# Swapping side chains on a minibinder for an S24 family peptidase

The starting design was a 66-residue minibinder that laid four strands against the strands and loops of its target, an S24 family peptidase from Desulfovibrionaceae (possibly a single domain of it). All structures and outcomes here were computed rather than measured, with each effect drawn from a comparison of predicted interfaces.

Target sequence: MDAKVTAAGNGLPTPEHEDYYAVPLVDEAGAGPGIIPQGQLLSWFLVWRHQETIRHRADLIAVRIAKGSDSMAPTLAPGDIVLVDRQDKNADRPGRIMLVMDPDGAGKVKRVHAQHLPEEKDYRLTYYSDNAAAYPPEVYSLKRDFEGDWHRAIVGRVIWAWSDVSGK

Starting binder: RRRYLKSIKKGNNFFFIYQDDDRYELVVLRRKDGKTELYFFDLDEDEFEDIFDNFDDYDFSFYIKN

This is the structural model for those sequences.
Amino acid sequence: MDAKVTAAGNGLPTPEHEDYYAVPLVDEAGAGPGIIPQGQLLSWFLVWRHQETIRHRADLIAVRIAKGSDSMAPTLAPGDIVLVDRQDKNADRPGRIMLVMDPDGAGKVKRVHAQHLPEEKDYRLTYYSDNAAAYPPEVYSLKRDFEGDWHRAIVGRVIWAWSDVSGK
Amino acid sequence: RRRYLKSIKKGNNFFFIYQDDDRYELVVLRRKDGKTELYFFDLDEDEFEDIFDNFDDYDFSFYIKN
């Protein structure tokens, strides 16, 4: 039996190249603020420009979760690609998944908890993992560990993720 | 600066012990009903020794907020 299903729709034009953002793809080691060095660009990652949750964002990068990086399991797996909005560094709501940096400048994808400590004129900044049994929280002082500079700590908010499940 | 020492899971809670110079801290990570909460406690030396020396059998009820 030859079952051929044709979807017929009204009013949707065929996608063109200008309907996509070409977002730079880097691995976690190359993920950070600022201009991406040419040697760290893995490829371009195309995203639908008109996606409601994407269309208003002006500074996007795509980051591949490193092989062996299972700290966000089961939410994110090694090989997953996350879309990061580098203009969204808001951690007021706890538990957002963000691309962050430790004090040594290493990029990581973690949940973030930021607590204002008014008497110390500081913030307690905690990066924590969905794989909590294996990966303890990293607890920092914004003032002492990041020179009081949020841009040294938070790169941007993860808004989308894609997994390659073809081998499953 | 903060150094992770050890942790244990009991029910819906993870208990993480840290050292920051001469101070000790307990971080409680609680997962319940799809929500994750973090609680932070400074430990004096007596609290730390009691928790650390009896870690596997310690009753963390005081540090669990409901």

The binder's Tyr4, Phe14, Phe16 and Tyr18 covered a mostly nonpolar stretch of the target: Ala132, Ala133, Pro136, Pro137 and Val139. Its Leu29, Thr36, Leu38 and Phe40 rested on a strand surface made of the target's His113, Arg124, Thr126 and Tyr128. Binder Arg31 hydrogen-bonded to the backbone of target Asp130, and binder Arg2 touched target Val139, close to Arg124.

A script chose the swaps, and each candidate was built on the best design so far, the incumbent.

## Arg2Tyr, Ser7Lys and Glu25Val

Relative to the starting design, these swaps made a better predicted binder. In the binder's opening loop, Arg2 had held a positive charge near the target's Arg124. Tyr2 instead hydrogen-bonded to that arginine, paired backbones with Val139 and lay against Val139 and Tyr140. Lys7 gained a hydrogen bond to the backbone of target Ala133, while Val25 only grazed Arg124. Relief of charge repulsion plausibly helped, though this candidate could not apportion the credit. All three swaps were carried forward.

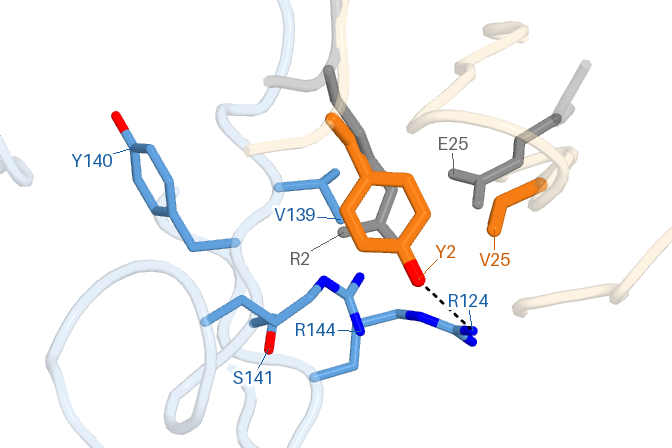
Arg2Tyr and Glu25Val near target Arg124, Val139 and Tyr140, with old side chains gray, new ones orange and target residues blue. In every panel, a dashed line is a polar contact in that particular model; a bond that most other predictions lack is treated as absent in the text.

## Phe14Asn

In this binder, Phe14Asn reduced predicted binding and was dropped. Both side chains reached target Ala133 from the second strand, but a small polar amide probably made a poorer partner for alanine's methyl group than a broad nonpolar ring.

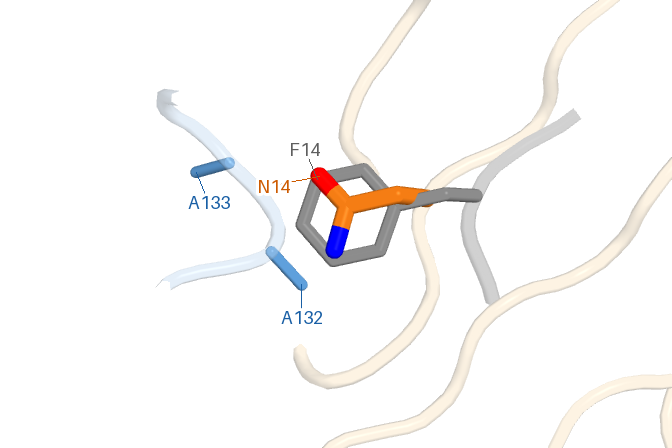
Phe14Asn beside target Ala132 and Ala133.

## Tyr2Arg

For the Tyr2Arg variant, predicted affinity declined sharply. Restoring arginine removed the hydrogen bonds to target Arg124 and Val139 and put a positive charge near both Arg124 and Arg144. The binder's neighboring Arg1 also lost its contacts with target Pro103, Asp104 and Tyr140. This reversal isolated the value of Tyr2, which stayed.

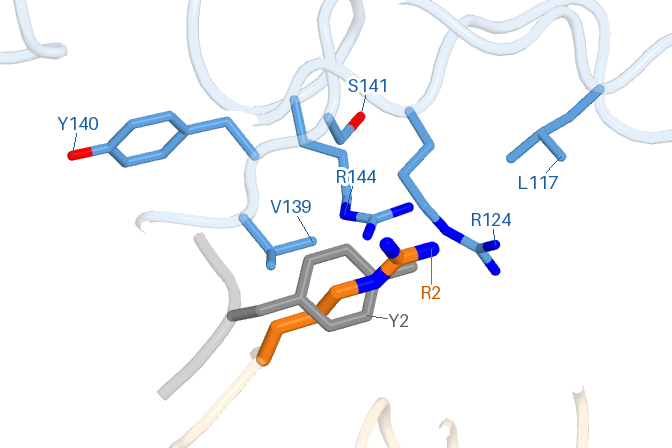
Tyr2Arg among target Arg124, Val139, Tyr140 and Arg144.

## Tyr2Phe, Tyr18Arg and Arg23Lys

Relative to the incumbent, this trio made a far poorer predicted binder and was discarded. Previously, Tyr2 had hydrogen-bonded to target Arg124, Tyr18 had bonded to the backbone of Pro137 while covering Pro137 and Val139, and Arg23 had formed a salt bridge with Glu120. The candidate could not be placed reliably, so its contacts were unknown. Losing a hydroxyl at position 2 and bringing charge onto nonpolar surface at 18 were both possible causes.

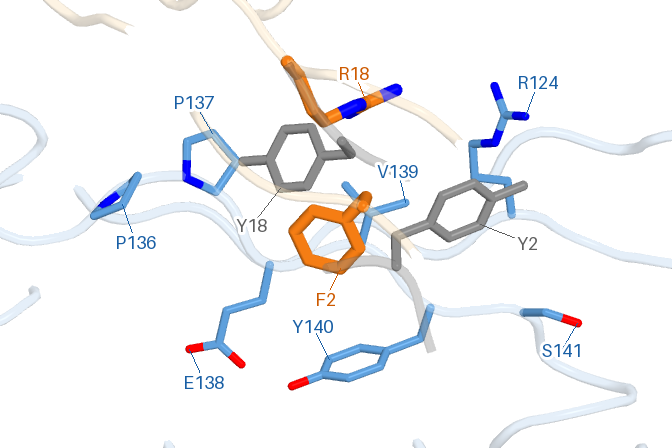
Tyr2Phe and Tyr18Arg with target Arg124, Pro137, Val139 and Tyr140.

## Arg1Glu, Leu38Lys and Phe40Leu

In this binder, these swaps greatly reduced predicted binding, leaving no trustworthy arrangement of the complex. Arg1 had formed a salt bridge with target Asp104, which glutamate would be expected to repel. On the fourth strand, Leu38 had covered target His113 and Tyr128, where lysine's charge might be costly to bury, and Phe40 had spanned His113, Gln115, Arg124 and Thr126. The effects could not be separated, and none of the swaps was kept.

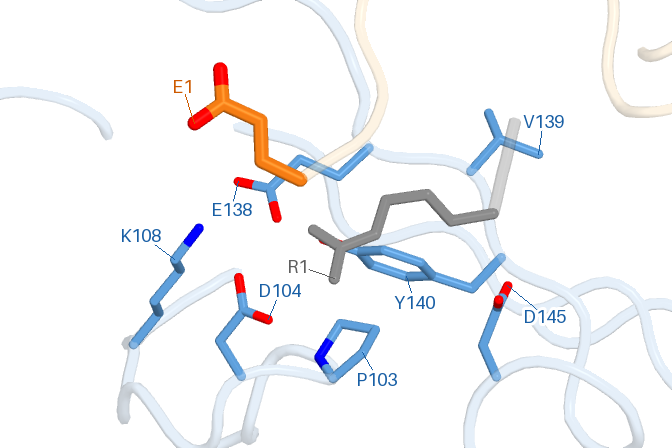
Arg1Glu, laid onto the earlier design's pose, near target Pro103, Asp104, Tyr140 and Asp145.

## Leu29Phe, Arg31Leu and Asp42Ser

For this variant, computed affinity fell steeply. Phe29 kept leucine's contact with target Ala132 and added Tyr128, while Leu31 gave up a faint touch on Asp130. Ser42 replaced a salt bridge to target Arg124 with a hydrogen bond. Elsewhere, binder Tyr2 lost its hydrogen bonds and Leu38 left target His113, suggesting that the swaps together had shifted the sheet. The incumbent stood.

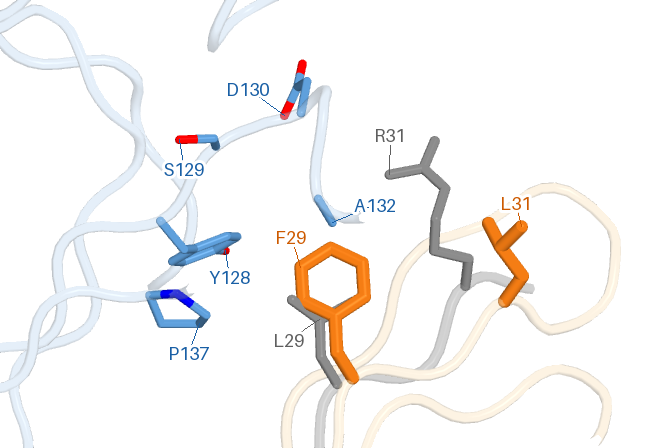
Leu29Phe and Arg31Leu near target Tyr128, Asp130 and Ala132.

## Phe16Glu

Compared with the incumbent, Phe16Glu made a much poorer predicted binder and was rejected. Phe16, on the second strand, had lain against target Pro136 and Pro137, whereas the variant had no dependable placement. Proline rings pair well with aromatic faces, and a carboxylate there would probably have shed water with little in return.

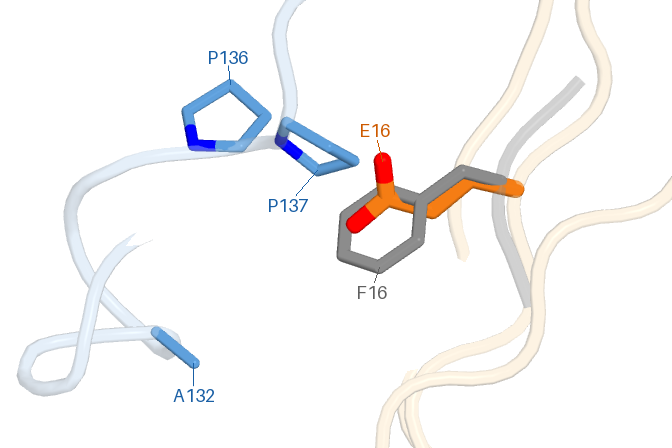
Phe16Glu with target Ala132, Pro136 and Pro137.

## Arg1Lys, Arg23Tyr and Arg31Ser

In this binder, replacing these three arginines cut predicted binding heavily. Lys1 still reached target Tyr140 and Asp145 but lost Pro103 and the Asp104 salt bridge. Tyr23 surrendered the salt bridge to target Glu120, and neither it nor Ser31 found a lasting partner. The lost charge pairs may have added up, and the arginines stayed.

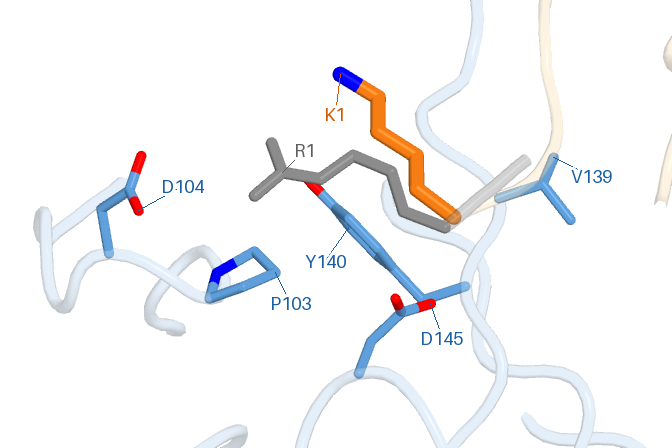
Arg1Lys near target Pro103, Asp104, Tyr140 and Asp145.

## Asp42Tyr

For the Asp42Tyr variant, predicted affinity held roughly steady. On the fourth strand, a salt bridge to target Arg124 became a hydrogen bond to the same residue, amid small packing changes elsewhere. A negative charge therefore seemed optional here, but with no clear gain, the incumbent kept Asp42.

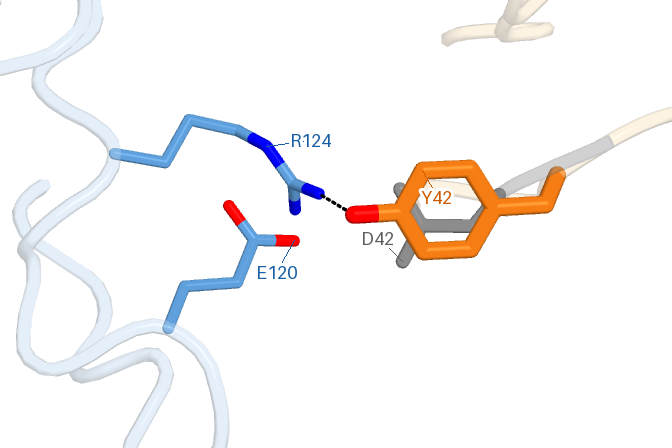
Asp42Tyr beside target Glu120 and Arg124.

## Arg23Met, Arg31Lys and Phe40Arg

Relative to the incumbent, these swaps made a far weaker binder in the prediction and were set aside. Arg40 hydrogen-bonded to target His113 and Gln115 but brought positive charge close to Arg124, which phenylalanine had simply rested against. Met23 lost the salt bridge to target Glu120, while Lys31 bonded to the backbone of Asp130. Repulsion and the missing charge pair may have outweighed the new hydrogen bonds.

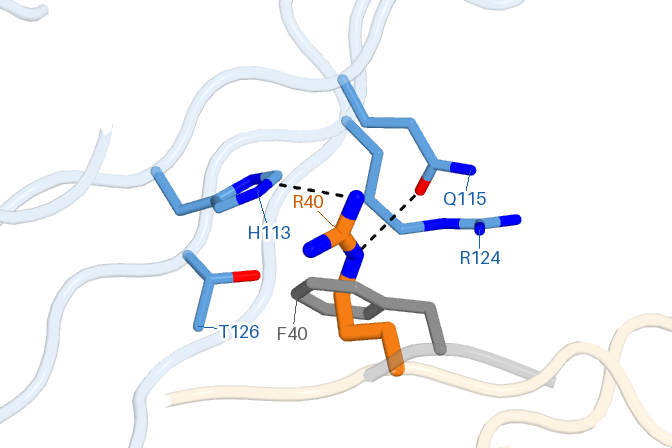
Phe40Arg with target His113, Gln115, Arg124 and Thr126.

## Phe40Ile

In this binder, Phe40Ile boosted predicted binding. Isoleucine retained the ring's contacts with target His113 and Thr126 but let go of Gln115 and Arg124. Meanwhile, binder Tyr2 settled against target Arg124, Phe14 against Ala132 and Val27 against Pro137. The compact, branched side chain may have let the rest of the sheet sit closer. Ile40 was carried forward in the new incumbent.

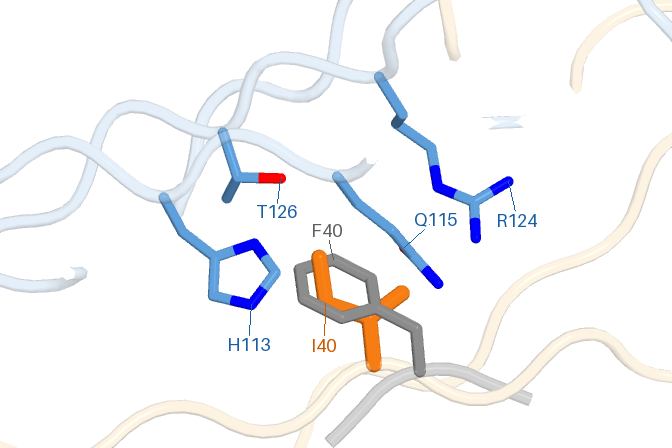
Phe40Ile with target His113, Gln115, Arg124 and Thr126.

## Arg1Met, Asp20Leu and Asp21Glu

For this variant, modelled affinity declined. Met1 held on to target Tyr140 and Asp145 but lost Pro103 and Asp104. On the second strand, Leu20 merely leaned on target Arg144, where aspartate had made a salt bridge. Glu21, at a previously idle loop position, formed its own bridge to Arg144, apparently without making up for the other changes. The incumbent remained.

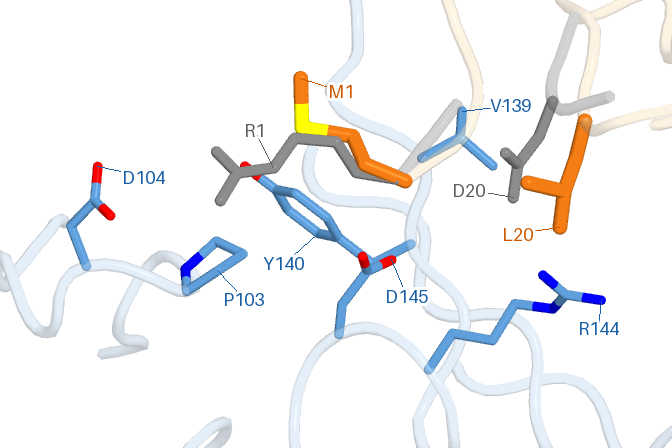
Arg1Met and Asp20Leu near target Asp104, Tyr140, Arg144 and Asp145.

## Phe16Val

Against the incumbent, Phe16Val made a poorer predicted binder. Where the ring had covered target Pro136 and Pro137, valine only brushed Pro137, and binder Tyr4 lost Pro136 too. Being nonpolar was apparently not enough without the reach to cover the prolines, so Phe16 stayed.

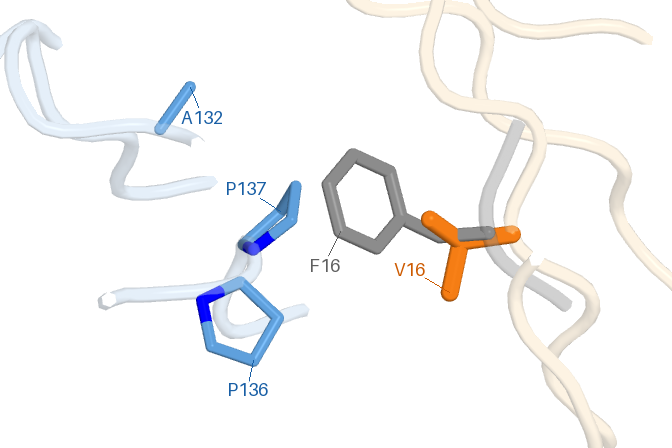
Phe16Val with target Ala132, Pro136 and Pro137.

## Arg31His

In this binder, Arg31His lowered predicted binding and was dropped. Although Arg31 had scarcely reached target Asp130 in the previous incumbent, in the current one it made both a salt bridge and a hydrogen bond to that residue's backbone. Histidine made no stable contact, probably because it is shorter and mostly uncharged.

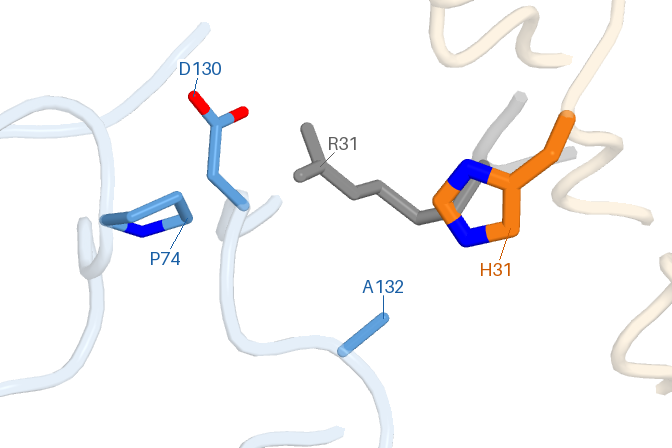
Arg31His near target Pro74, Asp130 and Ala132.

## Tyr2Val

For the Tyr2Val variant, computed affinity declined. Valine touched only target Val139, losing tyrosine's hydrogen bonds and its packing against Arg124 and Tyr140. Binder Arg1 also came away from target Asp104, Tyr140 and Asp145. Since valine is neutral, tyrosine seemed to offer more than the absence of a repelling charge, and it was retained.

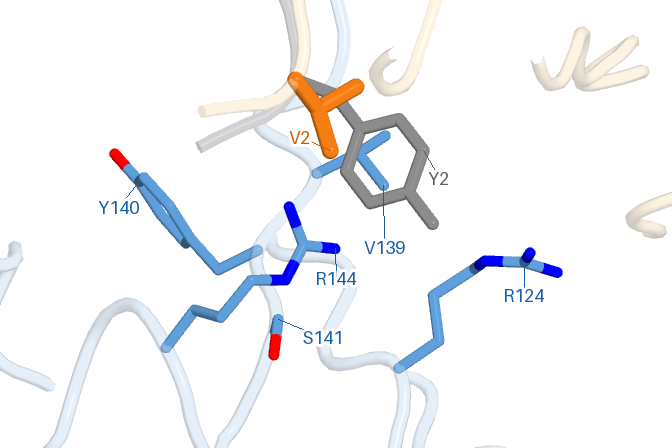
Tyr2Val among target Arg124, Val139 and Tyr140.

## Arg1Met, Asp20Leu and Leu38Val

Relative to the incumbent, this combination made a poorer predicted binder and was not kept. Met1 and Leu20 again gave up the salt bridges to target Asp104 and Arg144, though binder Asp21 picked up the latter. The shorter Val38 still covered target His113 and Tyr128 but no longer reached Thr126. Any of these losses could have contributed.

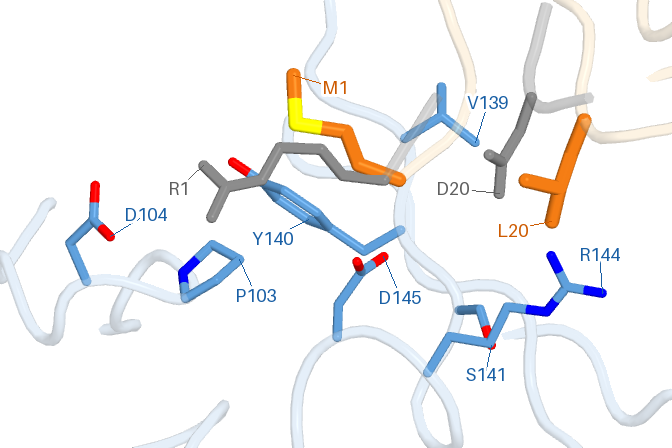
Arg1Met and Asp20Leu with target Pro103, Asp104, Tyr140 and Arg144.

## Arg1Met, Tyr4Leu and Leu38Val

In this binder, these swaps left predicted binding essentially unaltered, and the incumbent stayed. Met1 lay against target Pro103 and Tyr140 without the Asp104 salt bridge, Leu4 took over tyrosine's contact with Pro136, and Val38 kept His113 and Tyr128. Hydrogen bonds to target Ala133, Val139 and Asp145 disappeared, so the contacts did not fully explain the tie. It cast suspicion on Asp20Leu in the two earlier Met1 candidates, although that swap was never tested alone.

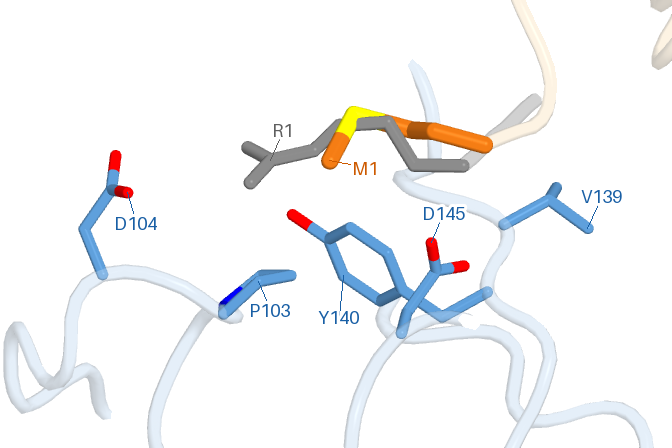
Arg1Met near target Pro103, Asp104 and Tyr140.

## What this target wants from a binder

The best design carried Arg2Tyr, Ser7Lys, Glu25Val and Phe40Ile. It was predicted to bind far better than the start, with a confidently modelled interface.

Final binder: RYRYLKKIKKGNNFFFIYQDDDRYVLVVLRRKDGKTELYIFDLDEDEFEDIFDNFDDYDFSFYIKN

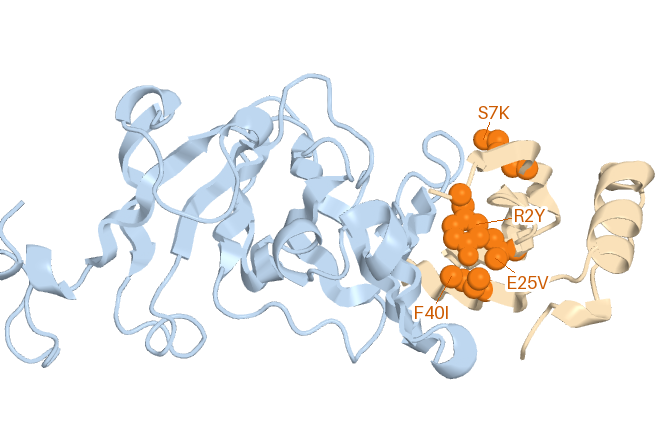
The final complex, with the target pale blue, the binder pale orange and side chains that differ from the start as orange spheres.

The predictions favored tyrosine at binder position 2, where it could hydrogen-bond to target Arg124 and lie along Val139 and Tyr140. They also favored phenylalanines at 14 and 16 over the target's alanine and proline loop. At 40, compact isoleucine suited target His113 and Thr126 better than phenylalanine did. Binder Tyr18 and Leu38 extended this packing, though they were only changed alongside other residues.

Around that core, the predictions favored binder Arg31 facing target Asp130 and, less certainly, Asp20 facing Arg144 and Arg23 facing Glu120. Binder position 42 tolerated tyrosine, and positions 1, 4 and 38 accepted a joint change to other nonpolar side chains.

The choices to avoid, by these predictions, were arginine near target Arg124 (at binder position 2 and probably 40), a small side chain at 2, a small polar one at 14, and a charged or short one at 16.